# A minibinder against a bacterial NIPSNAP domain-containing protein

The starting design was a 74-residue minibinder that laid its second helix and a strand against a bacterial NIPSNAP domain-containing protein.

Target sequence: MYYEMRTYTLKVGTVKEYLKHFEEVGLPVISKYAKLVGWWYSEIGELNQIIHIWAYESLDDRTERRTALYRDKAWLEEFIPVAFPMLLRQESVLMRPADFSPIK

Starting design: PNEFVDKYSPSVRRRFLAHVADFRAEYEDEVESGEITRKHVYILFAIAGDDLASDEPMEFSEEFLEEVKDILSQ

Predicted structure:
């Protein structure tokens, strides 16, 4: 199993709006293609960040699922145009679990 | 000054133009009717992000966004 941790830095003051738009518009769409492990936002430390982790069976599985997502018209035309302008930085780390991890 | 040319290498710019061509084919009706807007610029970069060095800052100037919109509208 592969896990992708995505860390987005958002424009100051937009985290609540991003969460609302993702819950209402983005999540119903992306749930058809990808498995959410967890979604967090920074409380202390570096503020205006969201962190979310997705699970994939393989690197090929990730490519296939993300390709299908970015062909979905609701994702491209309803979610992206509202969400994308809030982003300042987008980071990704593709991870493998350690043998002792409770999530493998 | 052309912000896109200054920011990206020749190979990144080449991949960008390939994405522009694919985008214009997908949104052919909007291109022909003159309905390409700032929304379409965000869609282009959302699709092409991995190919355009996705670890680059996502913040774009208003001038850059208008430049890309004009390129898509051609």
């Amino acid at each position: 199993m592969y896990y992708e941790m995505r860390t987005y830095t958002l424009k100051v003051g937009t985290v609540k709006e991003y969460l609302k738009h993702f819950e209402e518009v983005g999540l119903p769409v992306i749930s058809k293609y990808a498995k959410l492990v967890g979604w967090w936002y920074s409380e202390i430390g570096e503020l205006n960040q969201i962190i979310h982790i997705w699970a994939y069976e393989s690197l090929d599985d990730r490519t296939e699922r993300r390709t299908a997502l970015y062909r979905d018209k609701a994702w491209l035309e309803e979610f992206i145009p509202v969400a994308f302008p809030m982003l300042l930085r987008q980071e990704s780390v593709l991870m493998r679990p350690a043998d002792f991890s409770p999530i493998k | 000054p052309n912000e896109f040319v200054d920011k990206y290498s020749p190979s990144v710019r080449r991949r960008f133009l390939a994405h522009v061509a694919d985008f214009r084919a997908e949104y052919e009706d909007e291109v022909e009717s003159g309905e390409i807007t700032r929304k379409h610029v965000y869609i282009l970069f959302a699709i092409a992000g991995d190919d355009l060095a996705s670890d680059e800052p996502m913040e774009f100037s208003e001038e850059f966004l208008e430049e890309v919109k004009d390129i898509l509208s051609q």

On that helix, Lys39, Tyr42, Ile43, Phe45, Ala46 and Ile47 covered a mostly hydrophobic target surface running from Leu76 to Pro85. The binder's Met58 and Glu59 lay by target Arg89 and Leu88, while its Glu26 and Tyr27 made polar contacts with target Lys73 and Glu77.

All structures were computed models, and all binding outcomes were predicted from them, not measured. Each candidate was built on the best design so far, called the parent sequence.

## The second helix and its neighbours

When introduced into the starting design, Ile47Met + Ser54Lys greatly improved predicted binding. Met47 kept the contact with target Leu76 and added packing and a backbone hydrogen bond to target Arg71, while Lys54, like the serine, only grazed the target. Neither edit was tested alone, and both entered the parent sequence.

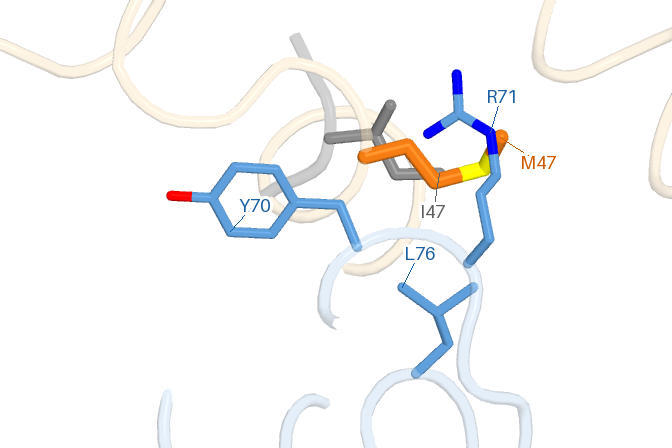
Ile47Met beside target Tyr70, Arg71 and Leu76, with the old side chain gray, the new one orange and target residues blue. These views use one predicted model apiece and draw its polar contacts as dashes; a bond that most other predictions lack is treated as absent in the text.

With Tyr42Leu + Ala46Leu + Glu59Gln, engagement was predicted to be severely impaired, and the candidate was dropped. Tyr42 had rested on target Phe84 and Pro85, and Ala46 on target Ile80 and Phe84. Leucine may have crowded the alanine's space, but no reliable pose emerged to show it.

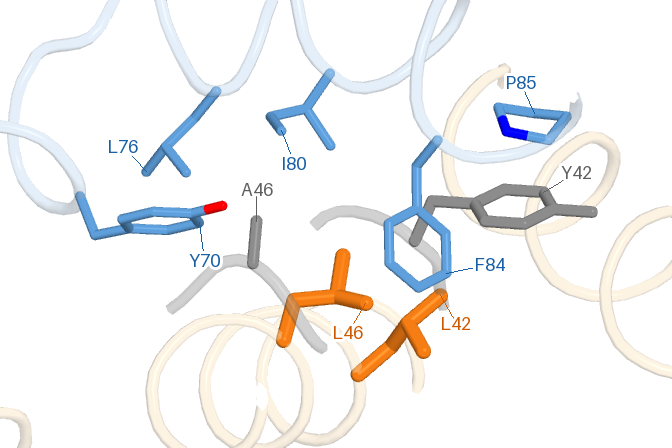
Ala46Leu and Tyr42Leu with target Ile80, Phe84 and Pro85.

Once Asp50Glu + Glu56Gln was made, the modelled grip was looser than that of the parent sequence. Asp50 had formed salt bridges with target Arg6 and Arg62; the longer glutamate kept only the latter, suggesting that reach mattered as well as charge. Position 56 remained peripheral.

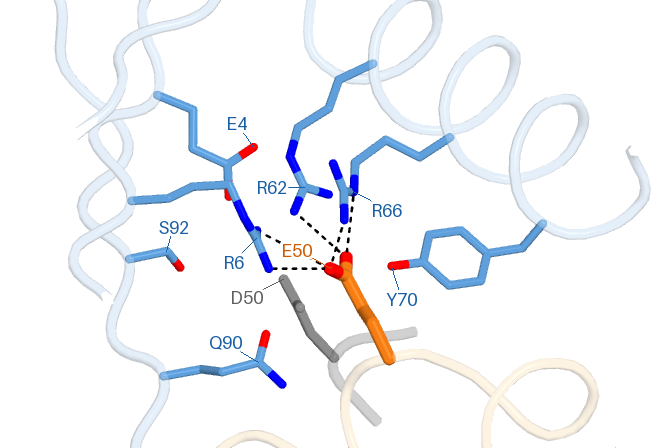
Asp50Glu among target Arg6, Arg62 and Arg66.

Introducing Phe45Leu + Met47Ile + Leu65Thr improved predicted binding, and these edits were carried forward. Leu45 settled against target Phe84, which phenylalanine had only brushed, while Thr65 made no lasting contact. The pose shifted: the restored Ile47 now met target Tyr70, and the first helix lost its links to target Lys73 and Glu77. Binder Asp50 gained a salt bridge to target Arg66 and escaped the like charge of target Glu4, so the benefit may have come from the new seating as a whole.

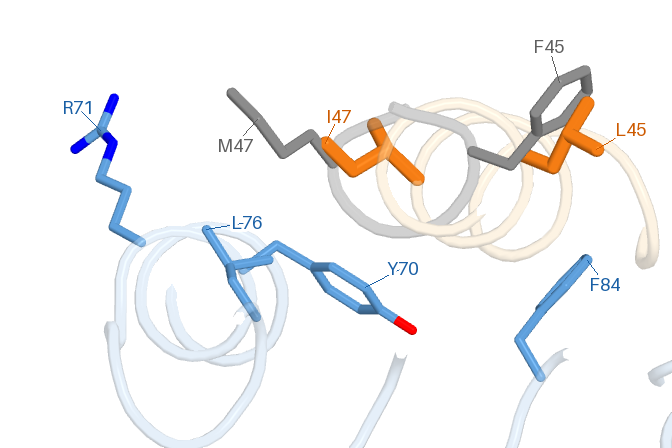
Met47Ile and Phe45Leu with target Tyr70, Arg71, Leu76 and Phe84.

## The strand pairing and the arginine cluster

When the binder took on Pro57Asn + Met58Lys, its predicted engagement fell sharply. Asn57 scarcely reached target Arg89 and Glu91, where proline had rested. Backbone hydrogen bonds from binder residues 58 and 53 to target Gln90 and Ser92 disappeared, perhaps because the rigid proline had helped align this segment.

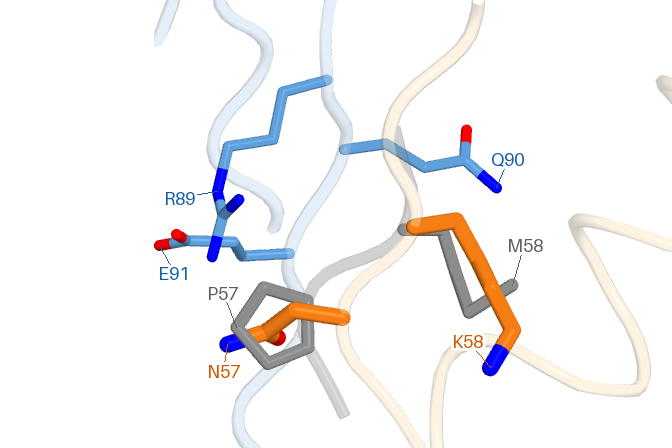
Pro57Asn and Met58Lys beside target Arg89, Gln90 and Glu91.

After Leu45Asn + Ala46Ser + Phe60Tyr, the binder was expected to hold far more loosely than the parent sequence. All the replaced residues had touched target Phe84. Polar groups at 45 and 46 plausibly suited that ring poorly, but the candidate could not be placed reliably and the edits were not separated.

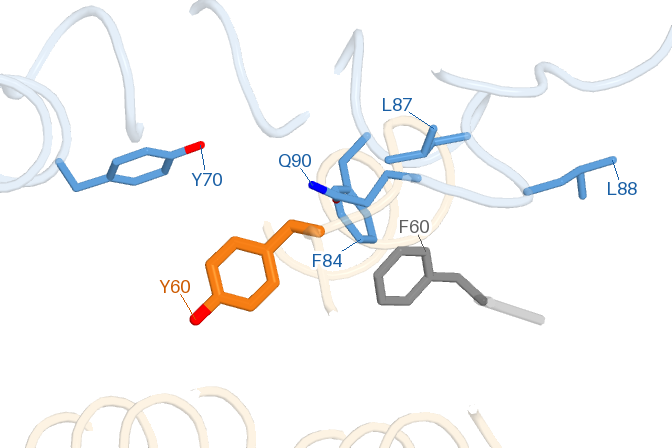
Phe60Tyr, laid onto the earlier design's pose, near target Phe84, Leu87, Leu88 and Gln90.

In this binder, Lys39Asp + Leu45Val + Asp50Tyr greatly impaired predicted binding. Tyr50 still leaned on target Arg66 but could not replace the salt bridges to it and target Arg6. The shorter Val45 hardly reached target Phe84, Asp39 lost target Glu77, and binder Ala53 came away from the target strand.

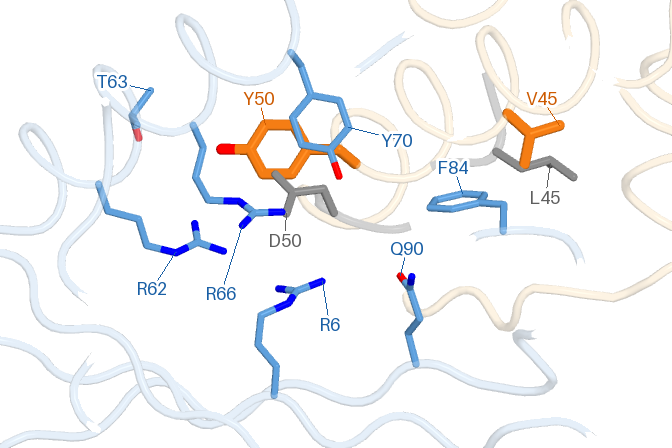
Asp50Tyr and Leu45Val with target Arg6, Arg66, Tyr70 and Phe84.

With Ala53Ser + Glu59Ile + Asp70Glu, engagement was predicted to weaken. Ser53 kept alanine's contacts with target Gln90, Glu91 and Ser92, Ile59 stayed against target Arg89, and binder position 70 remained outside the interface. The contacts did not explain the decline.

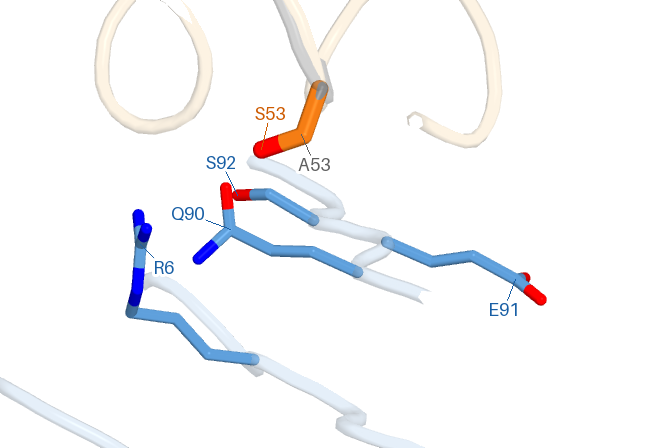
Ala53Ser near target Arg6, Gln90, Glu91 and Ser92.

Once Ile47Tyr + Pro57Arg was made, the computed grip was far looser than that of the parent sequence. Tyr47 added a hydrogen bond to target Thr67, and Arg57 a salt bridge to target Glu91. However, Arg57 also approached the positive target Arg89, and binder Asp50 lost its packing against target Tyr70. Those costs, with the loss of proline's rigidity, may have outweighed the new bonds.

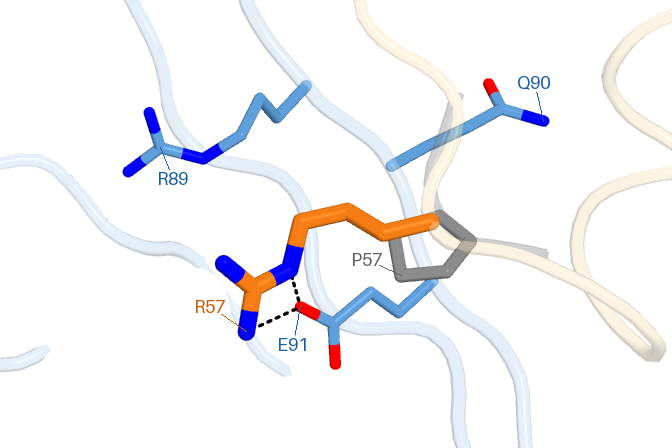
Pro57Arg beside target Arg89, Gln90 and Glu91.

Introducing Lys39Met + Asp50Thr + Glu59Trp severely impaired predicted binding. No dependable pose was obtained. Removing the carboxylate that had paired with target Arg6 and Arg66 was one plausible cause, though the other edits could have contributed.

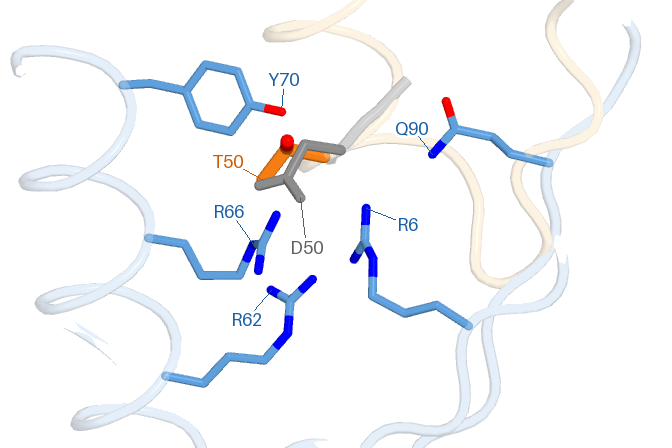
Asp50Thr, laid onto the earlier design's pose, among target Arg6, Arg62 and Arg66.

When the binder took on Asp50Met + Ala53Ile, its expected engagement was much poorer. Met50 preserved packing against target Arg66 and Tyr70 but made no salt bridges, and the bulkier Ile53 lost the backbone hydrogen bond to target Ser92. Hydrophobic contact appeared to be a poor substitute for these polar links.

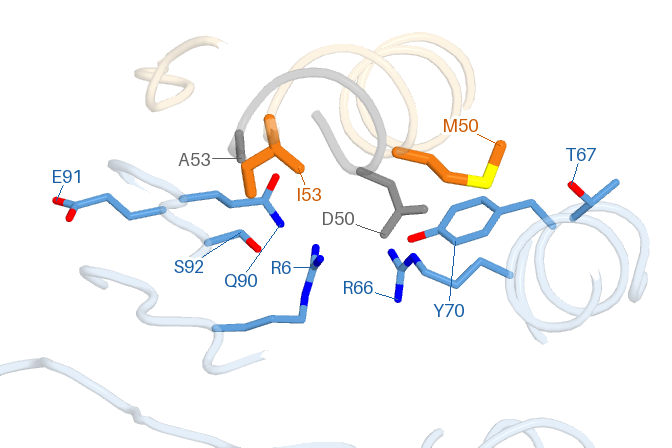
Asp50Met and Ala53Ile with target Arg6, Arg66, Tyr70 and Ser92.

After Met58Leu + Glu59Lys, the modelled hold was looser than that of the parent sequence. Leu58 retained the backbone bond to target Gln90. Lys59 only skimmed target Arg89, where glutamate had packed, as might be expected of neighbouring positive charges.

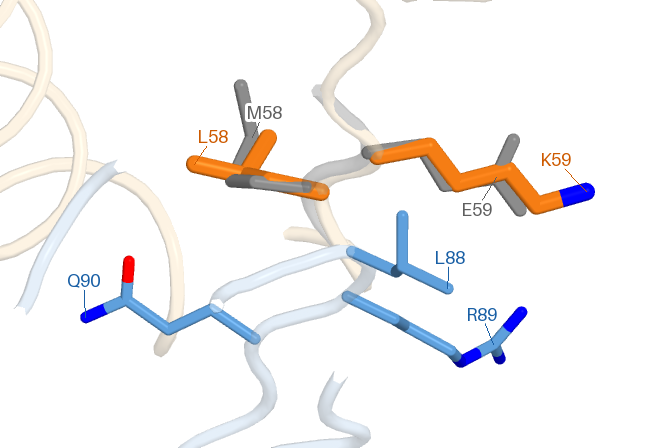
Met58Leu and Glu59Lys along target Leu88, Arg89 and Gln90.

Introduced together, Ile47Gln + Ala53Asp + Lys54Phe impaired predicted binding. Gln47 added a hydrogen bond to the backbone of target Tyr70, and position 54 exchanged target Leu94 for target Arg62 and Ser92. Asp53 gained bonds to target Arg6 and Gln90 but sat near the negative target Glu4. Repulsion and the cost of burying polar groups may have offset the gains.

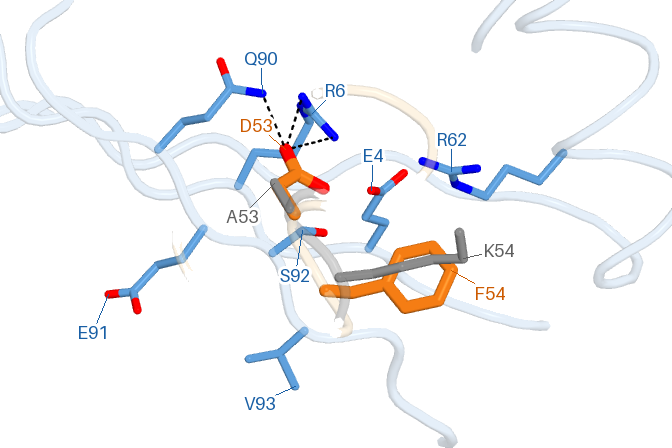
Ala53Asp and Lys54Phe among target Glu4, Arg6, Arg62, Gln90 and Ser92.

With Ala53Ser + Glu59Val, engagement was predicted to suffer. Serine again reproduced alanine's contacts without adding a hydrogen bond, while Val59 made only glancing contact with target Arg89. Losing the acid beside that arginine may have mattered.

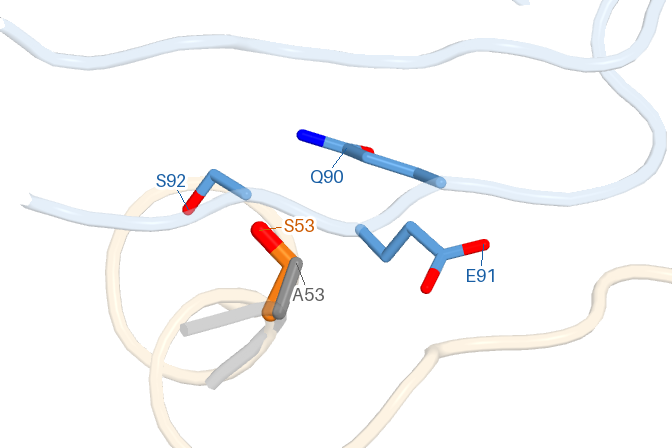
Ala53Ser against target Gln90, Glu91 and Ser92.

Once Ile47Val + Glu59Leu was made, the binder was expected to grip less tightly than the parent sequence. The new residues still met target Tyr70 and Arg89, respectively, so the contacts offered no clear explanation.

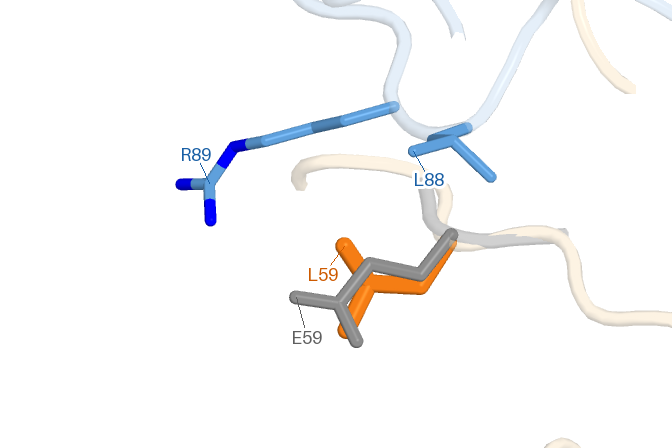
Glu59Leu beside target Leu88 and Arg89.

## The hydrophobic patch and its surroundings

When introduced, Val5Leu + Phe60Tyr improved predicted binding, and both edits joined the parent sequence. Tyr60 kept phenylalanine's packing against target Phe84 and Leu87 and its backbone bond to target Leu88, and added a hydrogen bond to target Gln90. A ring with a polar tip seemed to suit this boundary, although Leu5, away from the interface, might also have helped. The earlier setback involving Tyr60 therefore probably reflected the accompanying edits at 45 and 46.

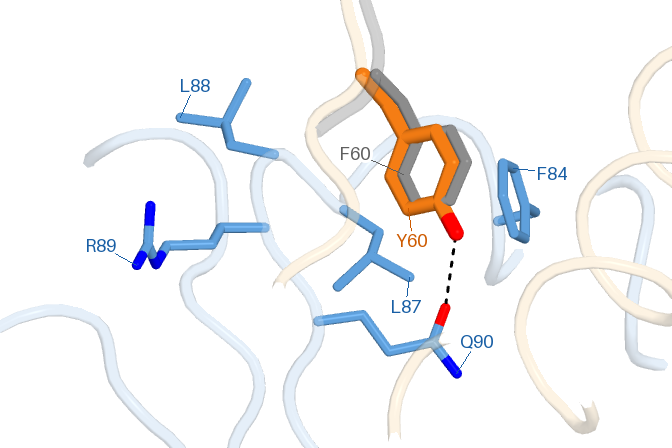
Phe60Tyr with target Phe84, Leu87, Leu88 and Gln90.

When the binder took on Asp50Trp + Pro57Glu + Met58Gln, predicted engagement dropped steeply. In the parent sequence, Asp50 now bridged target Arg6, Arg62 and Arg66, and Pro57 lay against target Arg89 and Glu91. A bulky neutral ring among the arginines probably fitted badly, but there was no trustworthy pose to inspect.

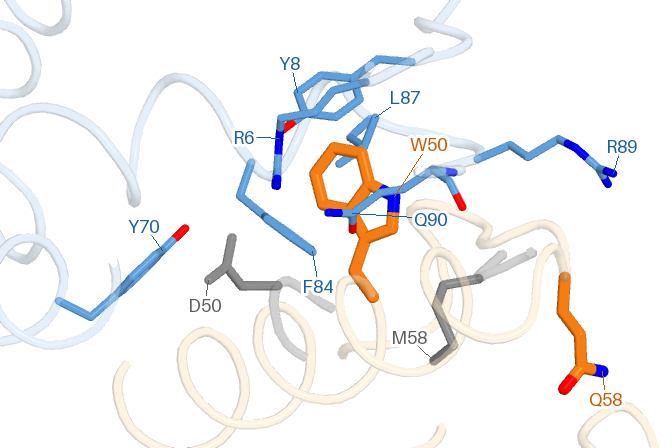
Asp50Trp and Met58Gln, laid onto the earlier design's pose, with target Arg6, Tyr70, Arg89 and Gln90.

After Lys39Trp + Ile43Met, the computed grip was looser than that of the parent sequence. Trp39 kept contact with target Pro81, reached target Glu77 and hydrogen-bonded to the backbone of target Leu76, which Met43 touched as isoleucine had. These contacts did not account for the loss.

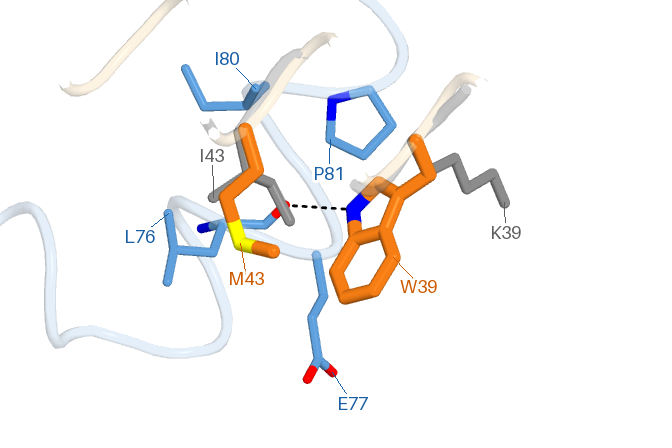
Lys39Trp and Ile43Met near target Leu76, Glu77, Ile80 and Pro81.

## The whole interface

The best design carried Val5Leu + Phe45Leu + Ser54Lys + Phe60Tyr + Leu65Thr. It was predicted to bind far better than the starting design, with a confidently modelled interface.

Final design: PNEFLDKYSPSVRRRFLAHVADFRAEYEDEVESGEITRKHVYILLAIAGDDLAKDEPMEYSEEFTEEVKDILSQ

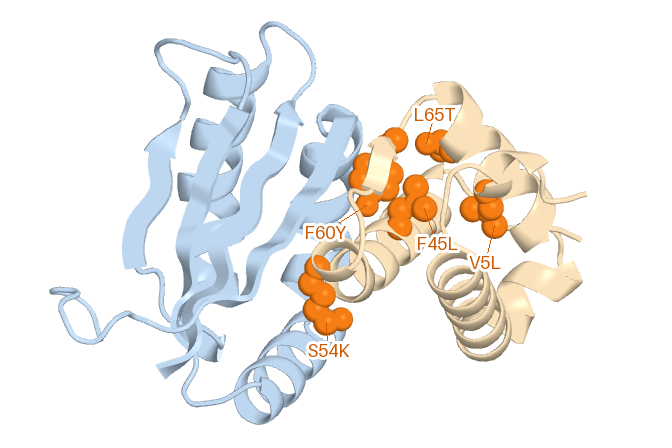
The final complex, with the target pale blue, the binder pale orange and side chains that differ from the start as orange spheres.

The predictions favored a short acid at binder position 50, facing target Arg6, Arg62 and Arg66. Every candidate that replaced this aspartate fared worse, though each carried other edits too. Over the target's helical surface, they favored Tyr42 and the nonpolar Ile43, Leu45, Ala46 and Ile47, with Lys39 at the edge.

Along the target strand, they favored backbone hydrogen bonds from binder Ala53, Met58 and Tyr60, with a small side chain at 53, proline at 57 and a hydrogen-bonding aromatic at 60. Binder Lys54 rested on target Leu94, while binder Glu59 and Glu62 paired with target Arg89 and Lys11.

As far as combined edits allowed a reading, the predictions disfavored neutral or longer residues at 50, polar residues at 45 and 46, bulk at 46 or 53, and replacement of Pro57 or Glu59. Extra hydrogen bonds or salt bridges did not by themselves ensure better predicted binding.